Client: The target is a cupin domain-containing protein: MFCKSNSKKYKDLLPGIGMKAVVYGEKTLMTEFLLKCGSVLPPHEHIHEQTGYLVSGKILLTFEGETYEVNPGDSWNIPGGVIHSAEALEDSVAIEVFTPRREEYLE

The starting nanobody, numbered sequentially along the chain, is: QVQLQESGGGLVQPGGSLRLSCAASGDISNARYVGWYRQAPGHQRELVAVKWSDGSTYYTESVKGRFTISRDNARKMVYLQMNSLKPEDTAVYYCNAGLLYRSGDRPKLEDYWGQGTQVTVSS

Structure prediction before any mutation:
């Protein structure tokens, strides 16, 4: 599967947080998140392991008892079942890859 | 540190109402968010409702229009009004508050959780 950068629209997930399912296969899903400055993703967990990369902006990412100040170019891996939360300190763009696919994001 | 304690759970018939309360041991008026989560047996804890510091709210789709989150800063309370209850709402309900602390150069977001209160909806 191939996806042009402007071929899909963001879905609003939470106040100030949009998500776009960019590309996916049988096992993995790549998403792009837009986080408006001041938006907060409250604590949550899911079975899906996620690997992330910050494209632009700045976020606080909290998991496993630590809060990380994430700058562009930084990456993270959060194992499945691990509670995590985030706050955007600036308007931010993040890429997140999930395995298995988050089926609720494909609609 | 803040301690949260839920109350107001119980057994209720389908279509009934309950109001859950969450008492905080300290000031949570500056929390970045407050929320309610629930966990049914064999399921992961899921987000039910959140209220952010700017007053915006979120509700999971299955409770939208039936549940209302609110807070009373003077009493250090967070509430969940649950109307038109269904058997699928049966779960342990947890209160949550997220507070940002600064220790030197490092920010730390602390999430506080209550112990949970059981809500059972059955005919």
């Amino acid at each position: 599967m191939f996806c042009k950068s402007n071929s899909k629209k963001y879905k609003d997930l939470l106040p100030g947080i949009g998500m776009k399912a960019v590309v996916y296969g049988e096992k993995t899903l790549m998403t792009e998140f837009l986080l408006k400055c001041g938006s907060v993703l409250p604590p949550h967990e899911h079975i899906h392991e996620q690997t992330g990369y910050l494209v632009s902006g700045k976020i606080l990412l909290t998991f496993e008892g630590e809060t990380y100040e994430v700058n562009p170019g930084d990456s993270w891996n959060i194992p499945g079942g691990v509670i995590h939360s985030a706050e955007a300190l600036e308007d931010s763009v993040a890429i997140e890859v999930f395995t298995p696919r988050r089926e609720e994001y494909l609609e | 540190q803040v301690q949260l304690q839920e109350s107001g759970g119980g057994l209720v018939q389908p279509g009934g109402s309950l109001r859950l309360s969450c008492a905080a041991s300290g000031d949570i008026s500056n929390a970045r968010y407050v929320g309610w989560y629930r966990q049914a047996p064999g399921h992961q804890r899921e987000l039910v409702a959140v209220k952010w510091s700017d007053g915006s709210t979120y509700y999971t789709e299955s409770v939208k229009g039936r549940f209302t989150i609110s807070r009373d800063n003077a009493r250090k309370m967070v509430y969940l009004q649950m109307n038109s209850l269904k058997p699928e709402d049966t779960a342990v309900y947890y209160c949550n508050a997220g507070l940002l602390y600064r220790s030197g150069d490092r920010p730390k977001l602390e999430d506080y959780w209550g112990q949970g209160t059981q809500v059972t909806v059955s005919s």

Consultant: All structures and outcomes here are computed predictions of the binding interface, not measurements.

Client: What happens if the binder takes T57→G and Y58→L in CDR2, plus L109→F in CDR3?

Consultant: The mutant comes out behind in the prediction. Originally, T57 grazes target P15, Y58 rests against target L14, and the L109 backbone hydrogen-bonds to target T67. The mutant cannot be placed reliably, and no single edit can be blamed.

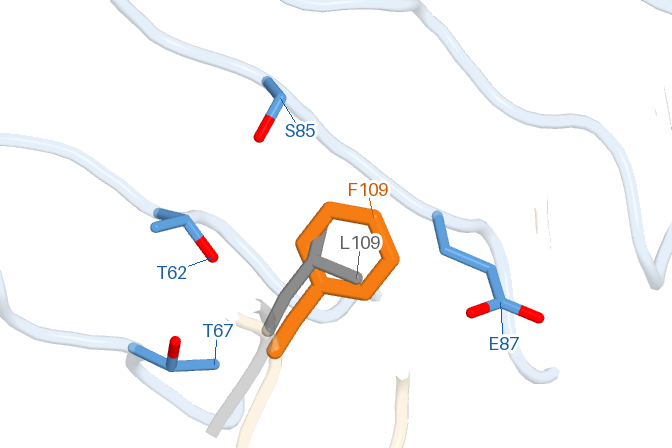
L109→F near target T62, T67, S85 and E87, with the old side chain gray, the new one orange and target residues blue. Here and below, any dashes link polar atoms that lie close in one sampled model; the text follows the consensus of the predictions, so the two can differ.

Client: And T57→D alone?

Consultant: Predicted affinity is essentially unchanged. Both side chains only brush target P15, so the added charge probably has little to act on.

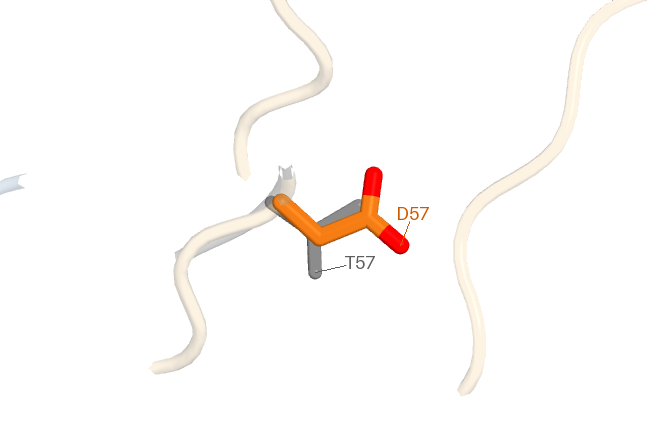
T57→D, with no target residue close enough to draw.

Client: What about K108→R in CDR3?

Consultant: It is predicted to destabilize the complex. The lysine hydrogen-bonds to the backbone of target G65. Arginine keeps the positive charge, but the mutant has no dependable pose, so contacts cannot explain the setback.

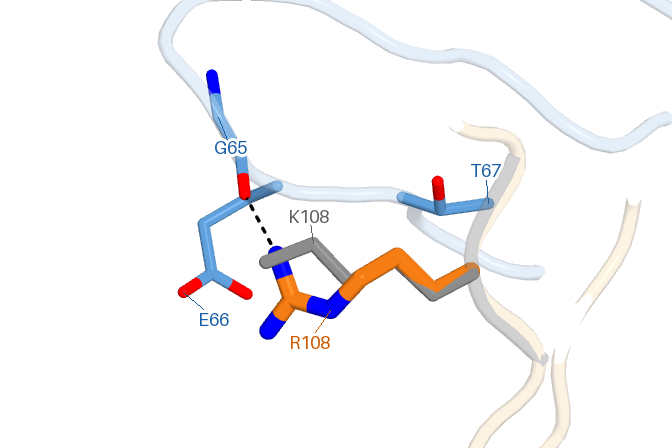
K108→R beside target G65, E66 and T67.

Client: How does Y58→L do by itself?

Consultant: It is expected to reduce affinity. The binding arrangement becomes uncertain, perhaps because leucine cannot replace the broad ring that tyrosine lays against target L14.

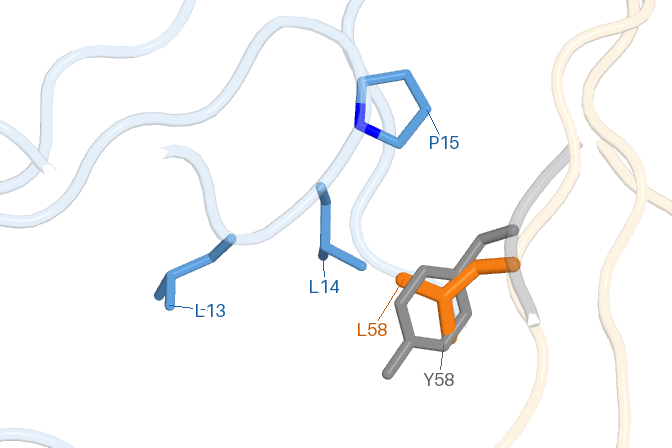
Y58→L beside target L13, L14 and P15.

Client: Suppose we combine R32→Y in CDR1 with P107→N and L109→A in CDR3?

Consultant: That comes out behind in the prediction, so the starting design remains the current lead. The edits remove R32's salt bridge to target E87, put a polar group where P107 meets target L60, and shorten residue 109. Without a trustworthy pose, their effects cannot be separated.

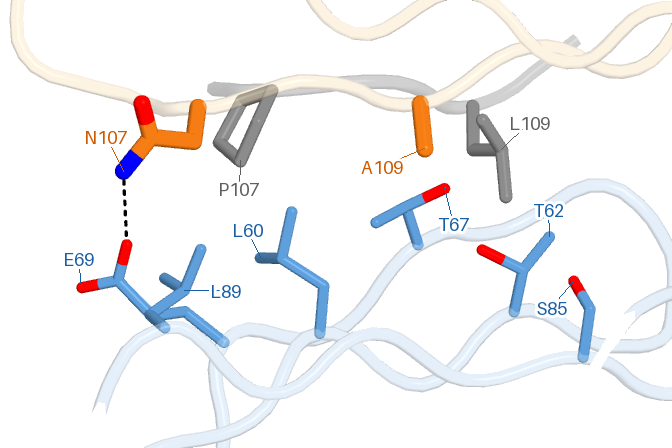
P107→N and L109→A near target L60, T62, T67, E69, S85 and L89.

Client: What does D111→F do in CDR3?

Consultant: It is predicted to stabilize the complex and becomes the current lead. Aspartate lies against target P43, while phenylalanine also reaches T62 and S85 on the target's strands. Covering this uncharged patch with a ring apparently outweighs losing the L109 backbone hydrogen bond to target T67.

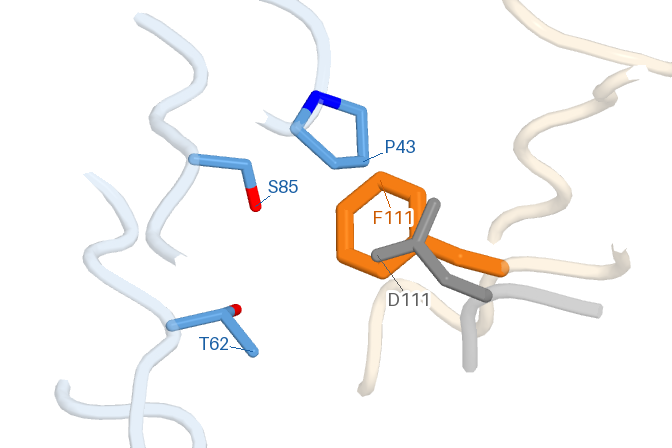
D111→F against target P43, T62 and S85.

Client: With F111 in place, how does K108→R fare?

Consultant: It comes out level in the prediction and is not kept. Lysine now only skims target T67, and arginine skims G65 and T67. Binder R32 gains contact with target V40, to no clear benefit.

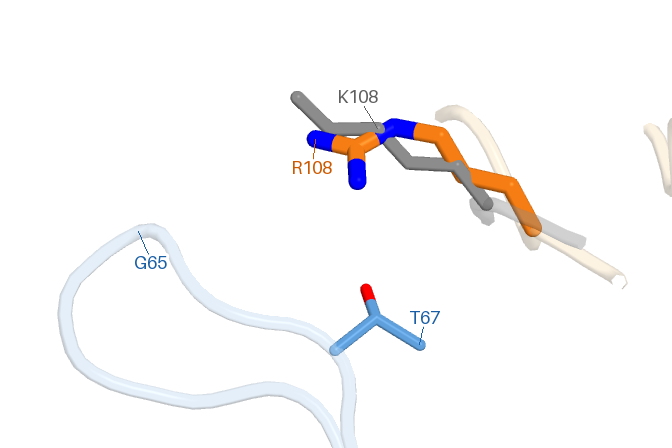
K108→R near target G65 and T67.

Client: And P107→L?

Consultant: This edit is expected to enhance affinity and joins the current lead. Leucine keeps proline's contact with target L60 and extends to target L89. Joining these nonpolar side chains likely explains the gain, even though binder R32 loses some packing against target E87.

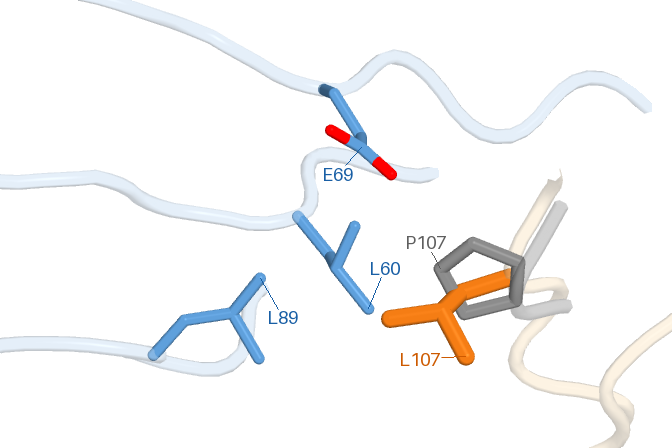
P107→L near target L60, E69 and L89.

Client: What about L109→M, two positions along?

Consultant: The mutant comes out ahead in the prediction and takes over as the current lead. Leucine sits loosely by target V40, T62, T67, S85 and E87. Methionine settles against E87, its backbone restores the hydrogen bond to T67, and binder L100 regains contact with target L60. A flexible, unbranched side chain may let the loop seat better.

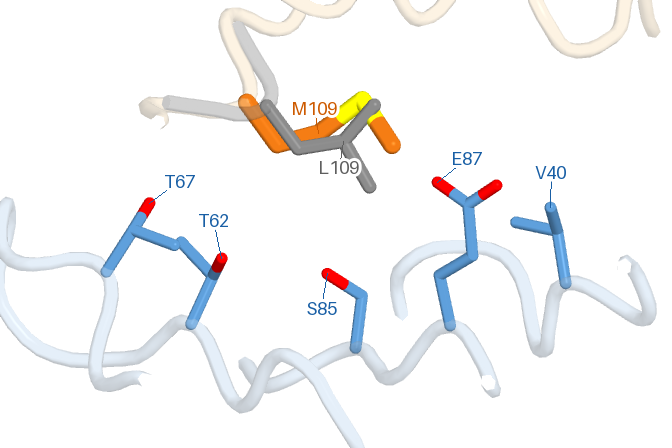
L109→M among target V40, T62, T67, S85 and E87.

Client: Does K108→R make a difference in this setting?

Consultant: Predicted stability hardly moves, so lysine stays. Either residue makes only glancing contact with target G65 and T67, and binder M109 slips away from target E87.

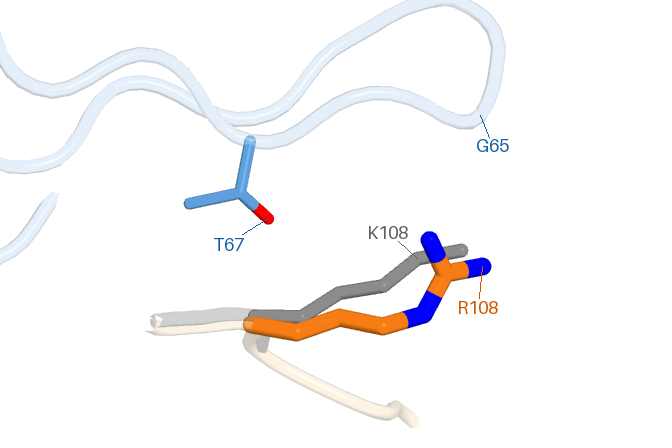
K108→R alongside target G65 and T67.

Client: Back in CDR2, what does Y58→T do?

Consultant: It is predicted to destabilize the complex severely. Tyrosine leans on target L14, whereas threonine scarcely reaches L14 or P15. Binder V50 also loses target P42, and W52 loses both L14 and its hydrogen bond to the target V40 backbone. A new contact between binder Q44 and target E45 does not compensate. Since leucine also falls short at 58, the ring seems to matter.

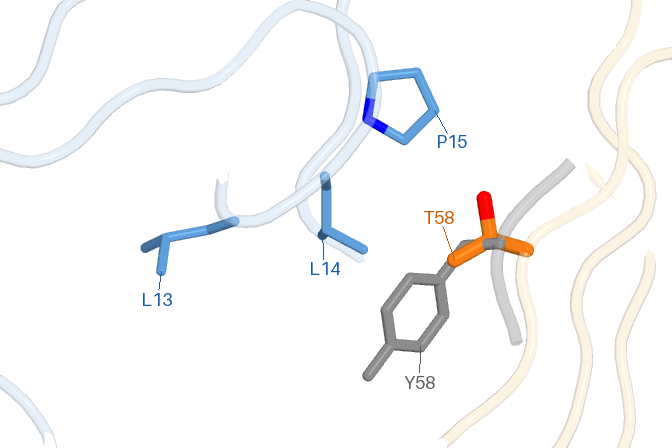
Y58→T near target L13, L14 and P15.

Client: And W52→L, also in CDR2?

Consultant: Expected affinity stays about the same, and the edit is not adopted. Tryptophan covers target L14, P15, V40 and P42 and hydrogen-bonds to the V40 backbone. Leucine keeps only the V40 packing, and binder M109 loses target E87. New contacts may offset this: binder Y58 meets target P15, and K108 bonds to the target G65 backbone.

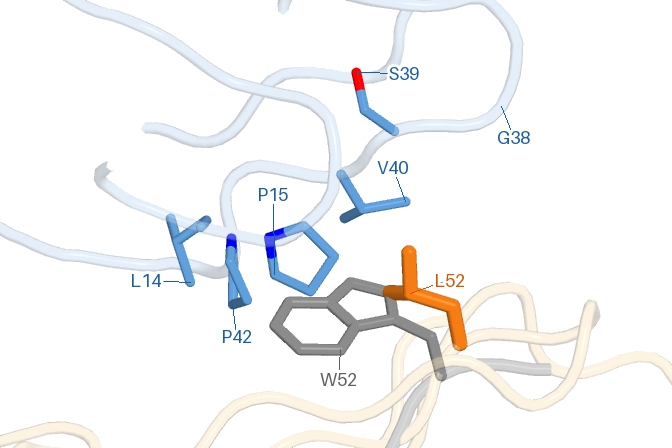
W52→L near target L14, P15, G38, V40 and P42.

Client: What about a positive charge, with T57→K?

Consultant: It ties with the current lead in the prediction. Like threonine and aspartate, lysine merely grazes target P15, suggesting that charge matters little here.

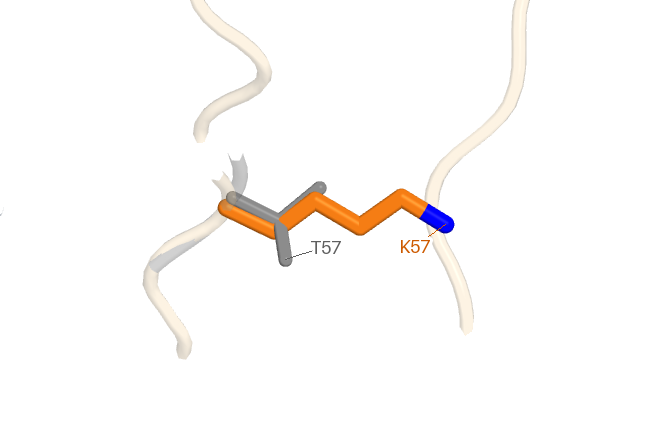
T57→K, with no target residue near enough to show.

Client: And reversing a CDR3 charge with D105→R?

Consultant: Predicted affinity is much the same, so D105 stays. Arginine could in principle pair with target E69, but like aspartate it remains at the margin and forms no salt bridge.

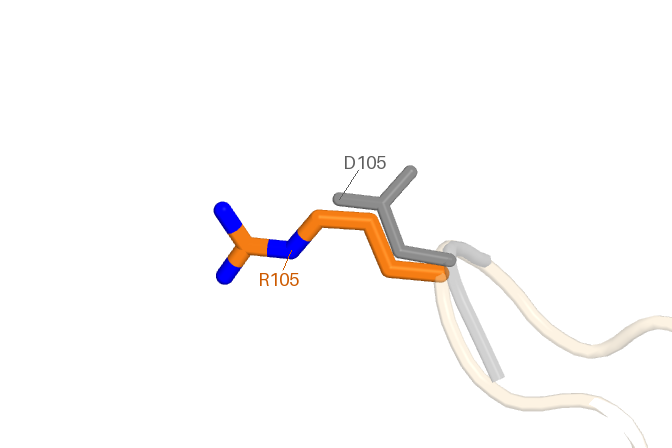
D105→R, with no target residue within drawing range.

Client: How do L100→H, K108→G and M109→H work together in CDR3?

Consultant: They come out far behind in the prediction. Residue 100 leaves target L60, both histidines touch and hydrogen-bond to target E87, and residue 109 loses its backbone bond to target T67. Glycine, like the lysine before it, makes only faint contact, while binder R106 gains a bond to the T67 backbone. The new polar contacts may not repay those lost, but no edit is isolated.

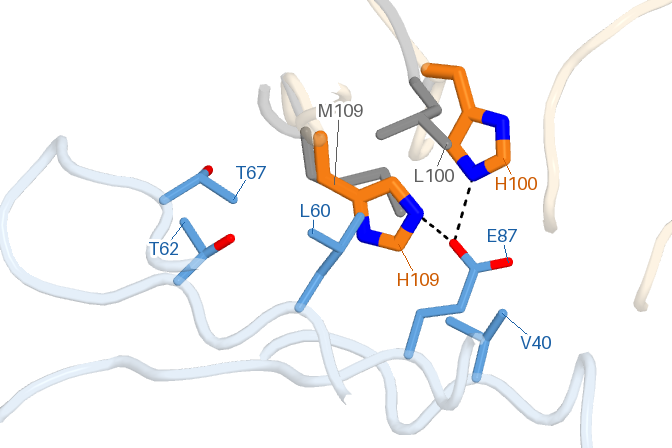
M109→H and L100→H near target V40, L60, T62, T67 and E87.

Client: What about W52→M, L100→R and K108→R together?

Consultant: That set is predicted to stabilize the complex and becomes the current lead. R100 keeps leucine's contact with target L60 and adds a salt bridge to E87. R108, where lysine was loose, lies against target T67, bonds to the G65 backbone and forms a salt bridge with E66. M52 keeps target P15 and V40 but gives up tryptophan's other contacts.

Elsewhere, the binder's L107 backbone bonds to target E69, R32 packs against E87 and Y58 reaches P15, while V50 loses P42 and M109 loses E87. Pairing arginines with glutamates plausibly helps, but the credit belongs to the set, especially as K108→R alone brings no gain.

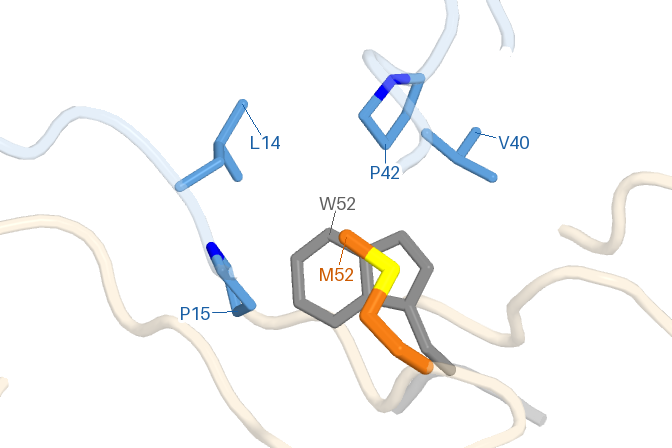
W52→M near target L14, P15, V40 and P42.

Client: Does D54→N in CDR2 change anything?

Consultant: The prediction is about even, and D54 stays. Neither residue holds a lasting contact with the target. Binder L107 loses target L89, at no evident cost.

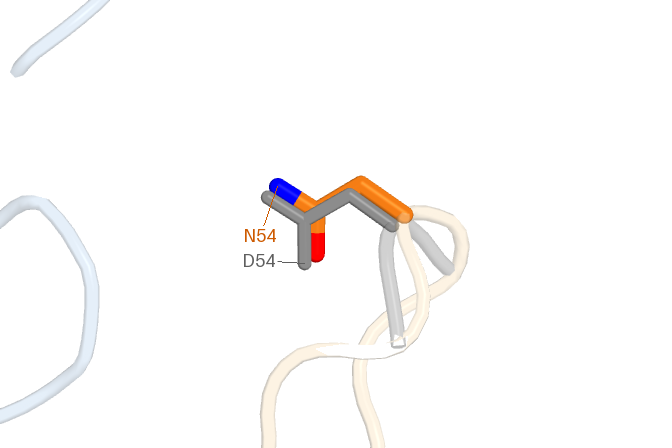
D54→N, with no target residue close enough to appear.

Client: And N30→G in CDR1?

Consultant: It is expected to leave affinity about where it is, so it is not carried forward. Neither asparagine nor glycine engages the target steadily, and binder L107 again lets go of target L89.

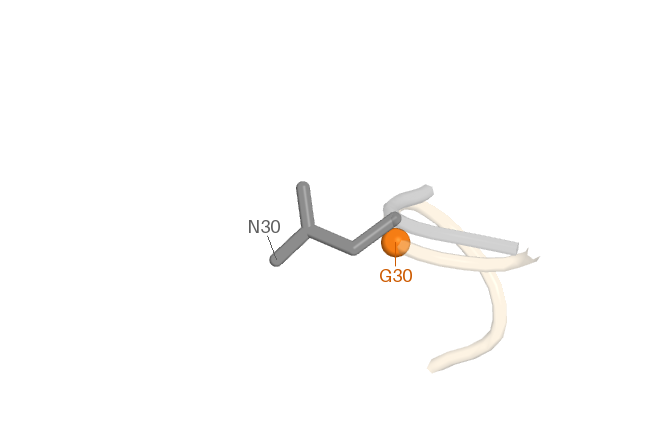
N30→G, with no target residue near enough to draw.

Client: What happens with R32→H in CDR1?

Consultant: It is expected to reduce affinity sharply. Histidine still touches target E87 and hydrogen-bonds to it, but the salt bridge is gone, and a new bond from binder Q44 to target E45 does not make up for it. Histidine is shorter and mostly neutral, so arginine's charge and reach probably matter.

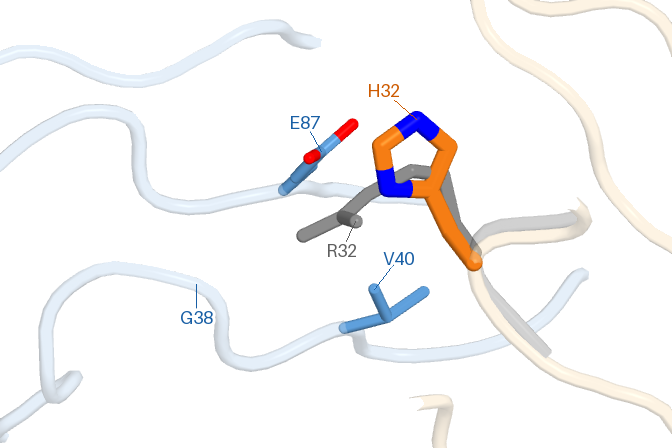
R32→H near target G38, V40 and E87.

Client: Which design is best overall, and what does this target want?

Consultant: The best carries W52→M, L100→R, P107→L, K108→R, L109→M and D111→F. It comes out far ahead of the start in the prediction, with a confidently modelled interface.

Its sequence is: QVQLQESGGGLVQPGGSLRLSCAASGDISNARYVGWYRQAPGHQRELVAVKMSDGSTYYTESVKGRFTISRDNARKMVYLQMNSLKPEDTAVYYCNAGLRYRSGDRLRMEFYWGQGTQVTVSS

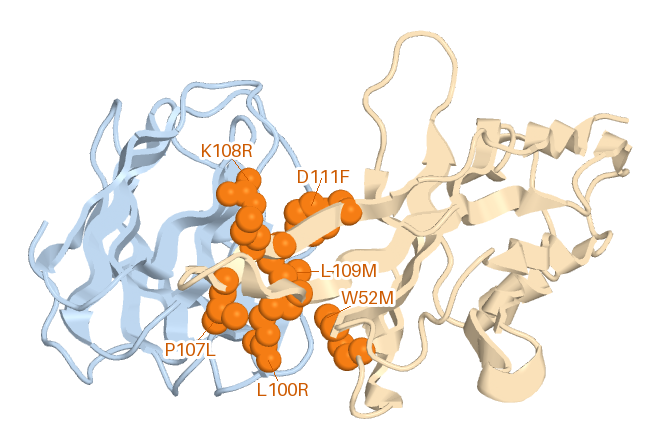
The final complex, with the target pale blue, the binder pale orange and side chains that differ from the start as orange spheres.

The predictions favor nonpolar coverage combined with well-placed positive charge. On the binder, that means an aromatic ring at 111 over target P43, T62 and S85, leucine at 107 by target L60 and L89, and flexible methionine at 109, whose backbone bonds to target T67. Tyrosine is favored at 58, against target L14 and P15, while 52 accepts smaller nonpolar residues by target V40. Binder Y33, Y37 and W113 also gather around target P43, though their importance is untested.

Arginine is favored at 32, facing target E87. Arginines at 100 and 108 pair with target E87 and E66, but are supported only as a set with M52. The edits at binder positions 30, 54, 57 and 105 offer little. The predictions argue against removing the ring at 58, trading the salt bridge at 32 for a plain hydrogen bond, or combining histidines at 100 and 109 with glycine at 108.